# Editing a nanobody against ApaG

The target is the bacterial Co2+/Mg2+ efflux protein ApaG: MSVKNNNISIKVISHFVKSRSSPENSIFLFSYDVKIKNNGDSEVQLLSRYWHIQDGDGNVEEVRGPGVIGLQPLIKPRMTFEYSSFCPLKTPLGIMSGSYQMKLKSEETFDAPIPAFSLHATEHID

The starting nanobody, numbered sequentially along its chain: QVQLVESVGGLVQPGDSLRLSCAASGPFSRIYGVAWFRQVPGKEREFVSHISWGGAKLYADSVEGRFTISRDSAKRTVYLQMNTLAPEDTAAYYCAAQYKPGSDLTSTGEFDSWGQGTLVTVSS

The predicted pose of the binder on its target:
Amino acid sequence: MSVKNNNISIKVISHFVKSRSSPENSIFLFSYDVKIKNNGDSEVQLLSRYWHIQDGDGNVEEVRGPGVIGLQPLIKPRMTFEYSSFCPLKTPLGIMSGSYQMKLKSEETFDAPIPAFSLHATEHID
Amino acid sequence: QVQLVESVGGLVQPGDSLRLSCAASGPFSRIYGVAWFRQVPGKEREFVSHISWGGAKLYADSVEGRFTISRDSAKRTVYLQMNTLAPEDTAAYYCAAQYKPGSDLTSTGEFDSWGQGTLVTVSS
């Protein structure tokens, strides 16, 4: 097995979705675009996701589930997989982080960490 | 039976952009995803990009950052925006639809319906 630490690159960009948010009702919707690139020599299959979501009041929600958006993609060496999803918060600020559980051809699994990124509503400057 | 029709390709210069479309007709609800493949004479079909109906995308290394796949569900059409074209992108481009979820989206065997193909030529 030739999988090395950090051979999976994960980048996330978030956006505030103003048209589907209602600050007066404490609804702040964010979208996030994920890019997963396999820089390793072996293919991996994304099995499951884990998200740690902290809002501006310090409340934490954790999400675990199979795949992403109903998929468990096989990502071959040097390929890039992209998807988007949404995260509702009750506050205009928050932080997301997590991991993807990946499976090698050997059936061995590992977690690919998702670097923490901020959720920030552009119309809230406090 | 889903039928796929690619737009007309073209002859372009290096650095140019071109947008291909793939229109689906028939039982659209059967489609789990659409891919673009390309083929240079004498070589096997090469995976380019894939989009699932949920919006997830997959790109081959050779096109990542230059090509963008997208869809318009109302028009039942998938697009391939090809930017910064180079002579190496010259090929017949095929769209293909899959009717069942699959893990290896780069394999031609995962796709059930194929378009007729359209030629893109990038000259100097």

All structures and binding changes here come from computational prediction, not from lab measurements.

## 1. What does leucine do at position 54?

The first mutant is p.Gly54Leu, in the nanobody's CDR2 loop, where the glycine just grazes the target's Ile69.

Prediction: It binds worse than the starting design, which remains the current lead. Leucine nestles against Ile69, but over in CDR3, the nanobody's Ser103 loses its backbone hydrogen bond to the target's Leu74. The local hydrophobic contact may come at the cost of the fit elsewhere.

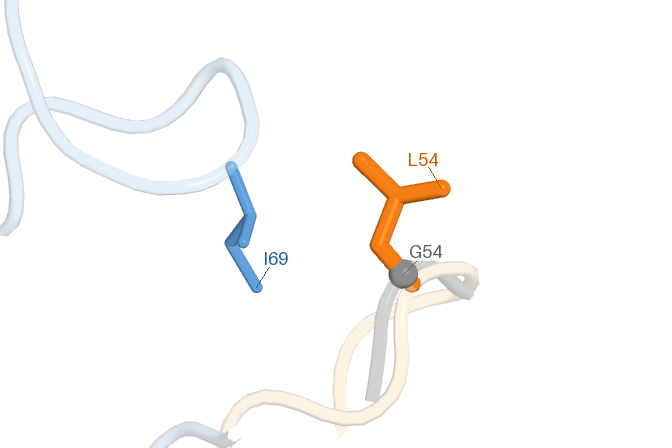
p.Gly54Leu beside ApaG's Ile69, with the old side chain in gray, the new one in orange and target residues in blue. Each close-up shows one of several predicted models, with close polar atoms joined by dashes; the text goes by what most predictions agree on, which may be fewer bonds.

## 2. How does serine compare with glycine at 102?

The edit p.Gly102Ser changes a CDR3 residue that has no consistent contact with ApaG.

Prediction: A large predicted gain makes this mutant the current lead. Serine has no consistent contact either, so the interface offers no direct explanation. Being less flexible than glycine, it may steady the loop that presents neighboring Ser103 to the target.

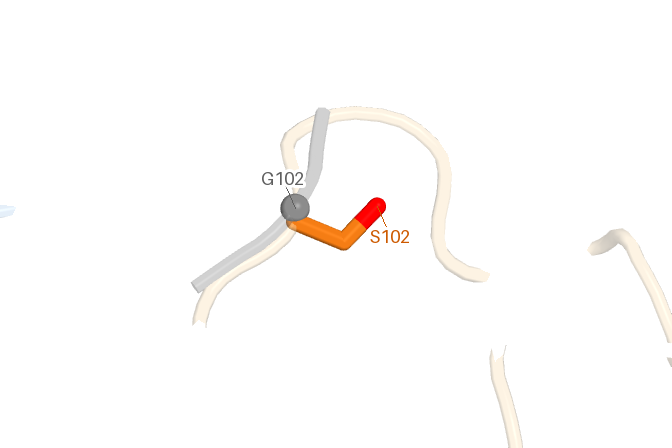
p.Gly102Ser, with no target residue near enough to draw.

## 3. What does leucine at 54 do alongside Ser102?

Here p.Gly54Leu is applied to the new lead, whose Gly54 still brushes the target's Ile69.

Prediction: The mutant comes out far behind in the prediction. Leucine again rests against Ile69, and this time the contacts reveal no cost. A loss on both backgrounds suggests that CDR2 needs glycine's small size or backbone freedom here.

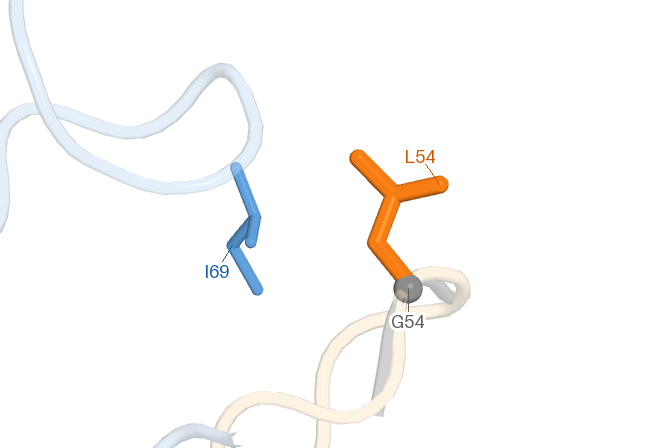
p.Gly54Leu on the Ser102 background, with ApaG's Ile69.

## 4. What happens with asparagine at 57 and arginine at 104?

The mutant is p.Lys57Asn/p.Asp104Arg. In CDR2, Lys57 makes a backbone-to-backbone hydrogen bond with the target's Glu82. In CDR3, Asp104 lies against the target's Leu74 and forms a salt bridge with its Lys76.

Prediction: The pair is predicted to bind much worse. Asn57 keeps the backbone bond and adds hydrogen bonding and packing with Glu82. The nanobody's Ser103 gains contact with Leu74, and its Glu64 no longer sits near the like-charged Glu82. Arg104 still touches Leu74, but the salt bridge is gone. Putting a positive charge near Lys76 is a plausible cause, though the edits cannot be judged separately.

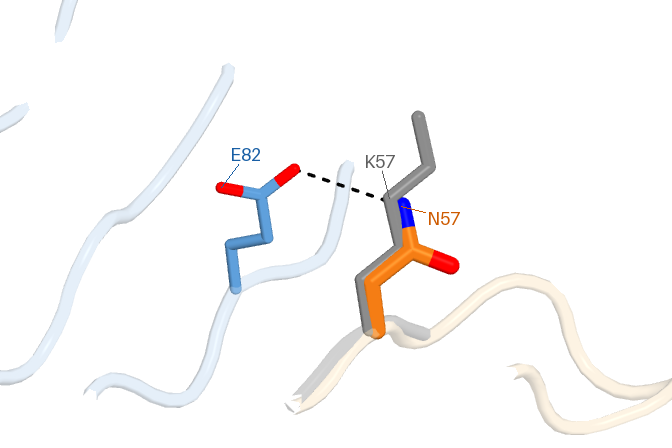
The p.Lys57Asn edit of this mutant, with ApaG's Glu82.

## 5. What do charges at 98 and 101 do?

Both edits in p.Gln98Arg/p.Pro101Asp fall in CDR3, at residues with no lasting contact with the target.

Prediction: This mutant is predicted to bind better, and both edits carry forward into the current lead. Arg98 only skims the target's Leu71, and Asp101 finds no regular partner on ApaG. So little contact hardly explains the gain. A change in loop shape might, but neither edit can take the credit alone.

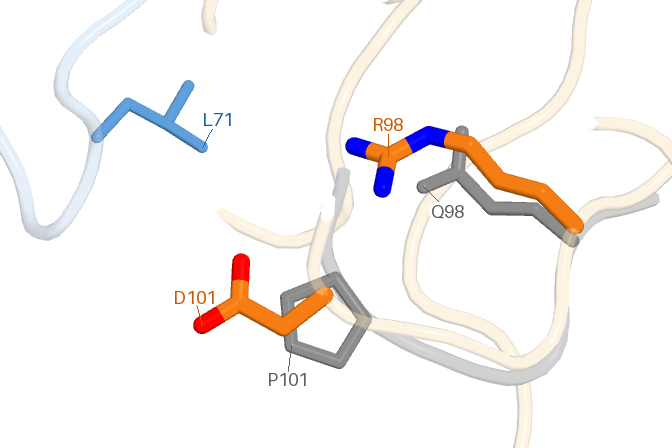
p.Gln98Arg/p.Pro101Asp, with ApaG's Leu71.

## 6. How does arginine fare at 107?

The edit p.Ser107Arg replaces a CDR3 serine in light contact with the target's Lys76.

Prediction: It comes out behind in the prediction. Arginine makes no consistent target contact, and the nanobody's Ser103 loses the hydrogen bonds it makes in the lead to the target's Gln45 and the backbone of Gln72. A long, positive side chain near Lys76 may push the loop out of position.

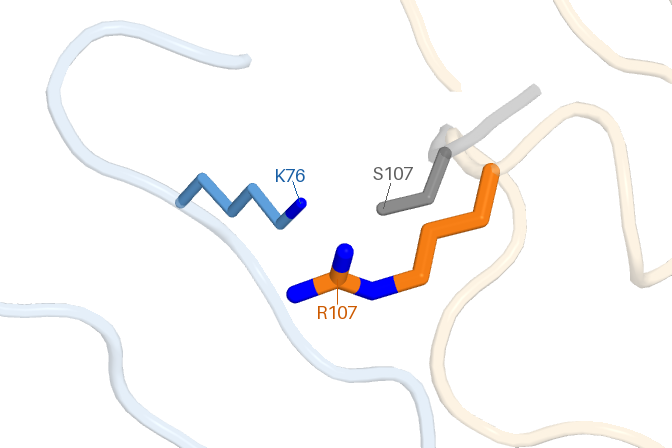
p.Ser107Arg, with ApaG's Lys76.

## 7. What does tryptophan do at 57?

This mutant carries p.Lys57Trp alone, at the CDR2 residue whose backbone pairs with the target's Glu82.

Prediction: The result is a predicted loss. Tryptophan preserves the backbone bond and leans on the target's Glu82 and Tyr83, while the nanobody's Asp104 picks up contact with Leu74. These additions do not account for the outcome. Lysine's positive charge may be useful near the acidic Glu82, even without a salt bridge.

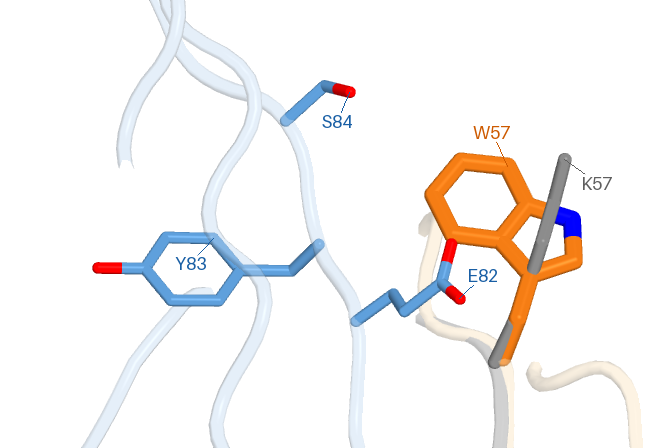
p.Lys57Trp, with ApaG's Glu82, Tyr83 and Ser84.

## 8. How does phenylalanine compare with threonine at 106?

Next is p.Thr106Phe, in CDR3. The threonine hydrogen-bonds to the target's Lys76 and sits against its Met79.

Prediction: The mutant comes out ahead in the prediction and becomes the current lead. The hydrogen bond goes, but the ring lies across the target's Leu74, Lys76 and Met79. Leucine, methionine and the carbon stretch of lysine offer a greasy surface, and covering it probably outweighs the lost polar contact.

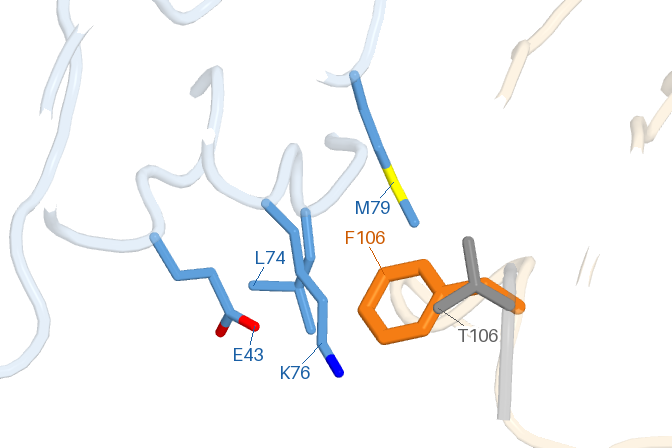
p.Thr106Phe, with ApaG's Glu43, Leu74, Lys76 and Met79.

## 9. What happens with glycine at 105?

The edit p.Leu105Gly removes a CDR3 side chain that lightly touches the target's Pro73 and Phe81.

Prediction: It is predicted to bind far worse. The nanobody can no longer be placed reliably on ApaG, so there are no new contacts to interpret. Leucine may matter more than its light touch implies, by filling hydrophobic space or supporting the loop.

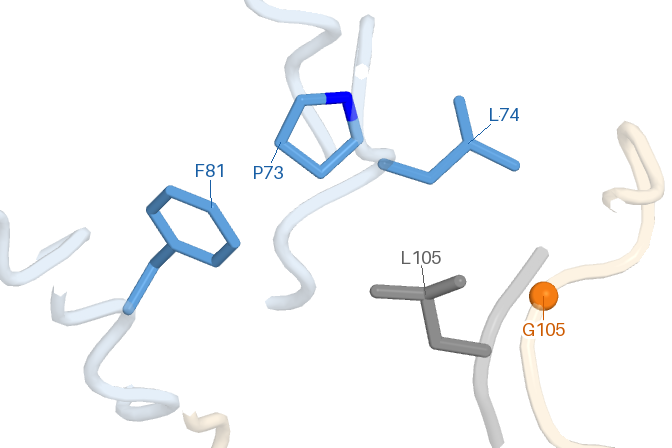
p.Leu105Gly laid onto the earlier design's pose, with ApaG's Pro73, Leu74 and Phe81.

## 10. How does asparagine fare at 58?

In p.Leu58Asn, a polar amide replaces the CDR2 leucine that rests against the target's Met79 and Phe81.

Prediction: This brings a large predicted loss, and the binding arrangement becomes uncertain. Asparagine is not much smaller than leucine, so polarity is the likely problem: methionine and phenylalanine offer an amide little to replace the water it would shed.

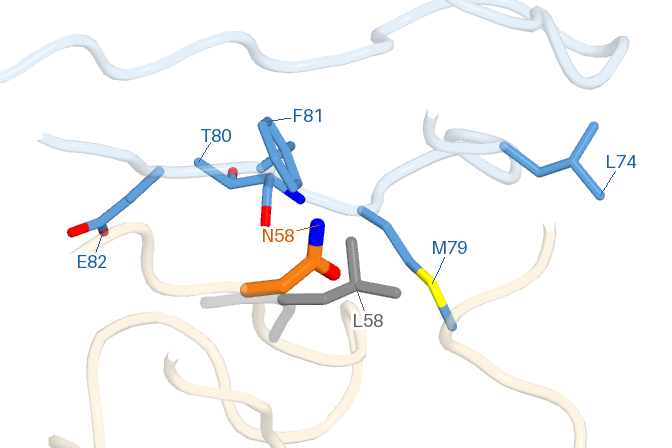
p.Leu58Asn, with ApaG's Leu74, Met79, Thr80, Phe81 and Glu82.

## 11. What does tyrosine do at 57?

With p.Lys57Tyr, another aromatic residue takes the place of the lysine that is backbone-bonded to the target's Glu82.

Prediction: The mutant falls far behind in the prediction, with no dependable placement on the target. Asparagine, tryptophan and tyrosine all remove the positive charge, and all appear in mutants with predicted losses, although asparagine came with a second edit. Charge may be the common thread, but it does not explain why tyrosine fares worse than tryptophan.

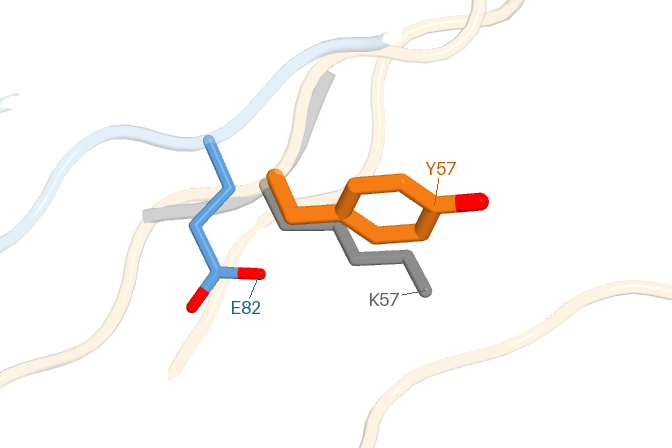
p.Lys57Tyr, with ApaG's Glu82.

## 12. What do glutamates at 56 and 105 do?

The mutant p.Ala56Glu/p.Leu105Glu changes two loops. Ala56, in CDR2, tucks against the target's Ile69 and Phe81, while Leu105, in CDR3, grazes Pro73 and Phe81.

Prediction: Binding is predicted to be much worse, and no convincing complex emerges. Both edits bring negative charge to a hydrophobic surface, where burying it would be costly. Either or both could be responsible.

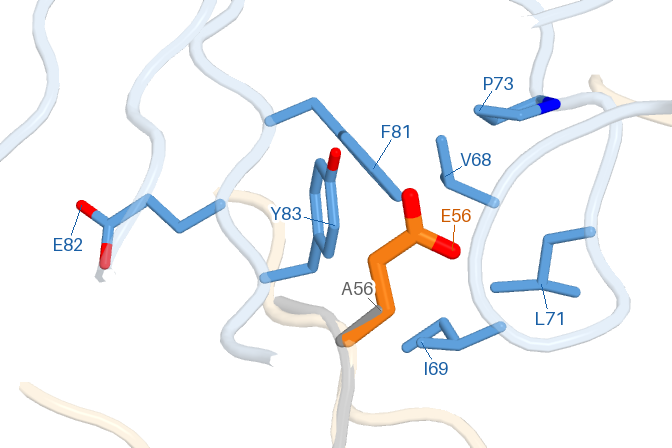
The p.Ala56Glu edit laid onto the earlier design's pose, with nearby ApaG residues including Ile69 and Phe81.

## 13. What do leucines at 55 and 56 do?

The edits p.Gly55Leu/p.Ala56Leu enlarge neighboring CDR2 residues. Gly55 has no regular target contact, and Ala56 meets the target's Ile69 and Phe81.

Prediction: The pair gives a large predicted loss and leaves the nanobody's position unresolved. Leucine suits a greasy surface chemically, but there may be no room for it at 56, or the loop may need glycine at 55. This mutant cannot distinguish the two.

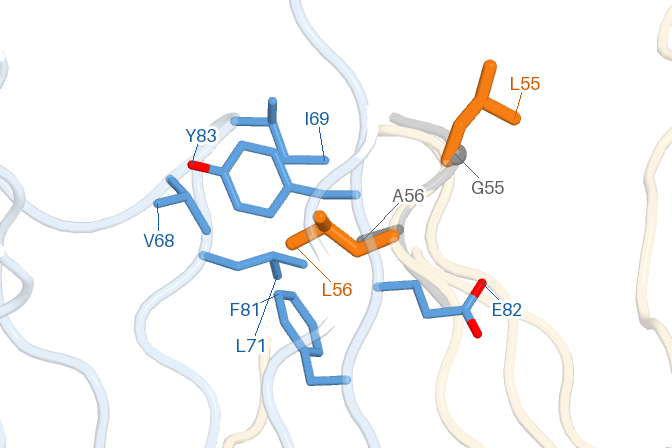
p.Gly55Leu/p.Ala56Leu laid onto the earlier design's pose, with nearby ApaG residues including Ile69 and Phe81.

## 14. How does aspartate fare at 105?

The single edit p.Leu105Asp puts a short, acidic side chain where the CDR3 leucine skims the target's Pro73 and Phe81.

Prediction: It comes out well behind in the prediction, without a trustworthy bound structure. Glycine, aspartate and glutamate (the last in a double mutant) all give this result. What they share is the loss of leucine's hydrophobic bulk, which is a likelier explanation than charge alone.

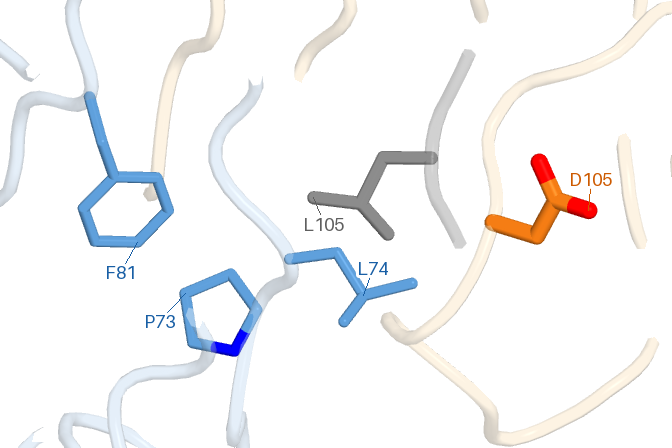
p.Leu105Asp laid onto the earlier design's pose, with ApaG's Pro73, Leu74 and Phe81.

## 15. What does arginine do at 56?

The edit p.Ala56Arg swaps the CDR2 methyl group facing the target's Ile69 and Phe81 for a long, positive side chain.

Prediction: The mutant is predicted to bind far worse, and how it would sit on ApaG is unclear. This time the loss traces to position 56 alone. Together with the glutamate and leucine double mutants, it suggests a tight spot that excludes larger residues whatever their charge.

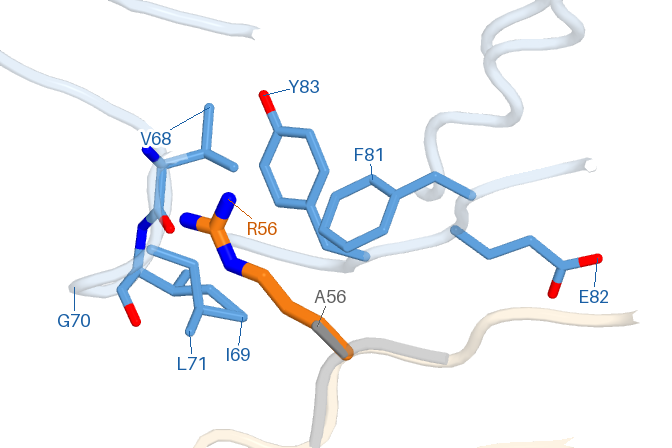
p.Ala56Arg laid onto the earlier design's pose, with nearby ApaG residues including Ile69 and Phe81.

## 16. How does serine compare with glycine at 109?

The edit p.Gly109Ser alters a CDR3 position that makes no sustained contact with ApaG.

Prediction: Predicted binding is essentially unchanged, and the current lead keeps Gly109. Serine also stays clear of the target. The same substitution gave a large predicted gain at 102, so its value seems to depend on its place in the loop.

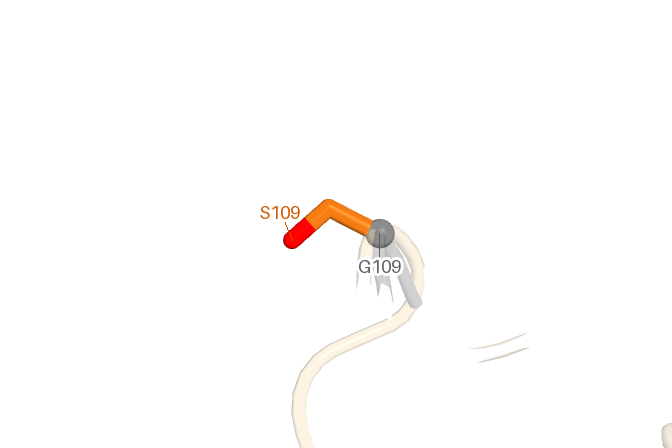
p.Gly109Ser, with no target residue near enough to draw.

## What ApaG wants from a binder

The best design overall carries p.Gln98Arg/p.Pro101Asp/p.Gly102Ser/p.Thr106Phe. It is predicted to bind far better than the starting nanobody, with a confidently modelled interface.

Its sequence is: QVQLVESVGGLVQPGDSLRLSCAASGPFSRIYGVAWFRQVPGKEREFVSHISWGGAKLYADSVEGRFTISRDSAKRTVYLQMNTLAPEDTAAYYCAARYKDSSDLFSTGEFDSWGQGTLVTVSS

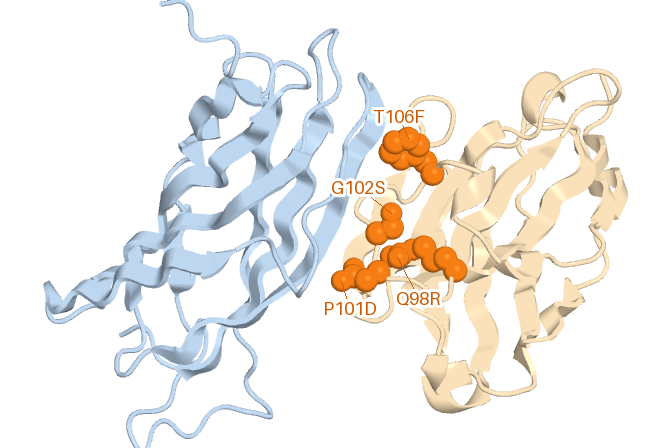
The final complex, with ApaG in pale blue, the nanobody in pale orange and the side chains that differ from the start as orange spheres.

The predictions favor a binder that pairs with an ApaG strand and covers the hydrophobic surface beside it. The nanobody's Lys57 and Tyr59 make backbone hydrogen bonds to the target's Glu82 and Thr80, respectively. From the framework, Phe47 meets the target's Met79, and Asp61 forms salt bridges with its Lys37 and Arg78, though neither position was varied. In CDR3, Ser103 hydrogen-bonds to the target's Gln45 and the backbones of Gln72 and Leu74.

Among the nanobody side chains tried, the predictions favor glycine at 54, a small alanine at 56, lysine at 57, hydrophobic leucines at 58 and 105, and an aromatic ring at 106 over the target's Leu74, Lys76 and Met79. They also favor Ser102 and the Arg98/Asp101 pair, perhaps for shaping CDR3.

They disfavor added bulk at 54 to 56, polar or charged groups against the target's Phe81, and probably arginine near its Lys76. Extra contacts alone are a poor guide, since several mutants gain them and are still predicted to bind worse.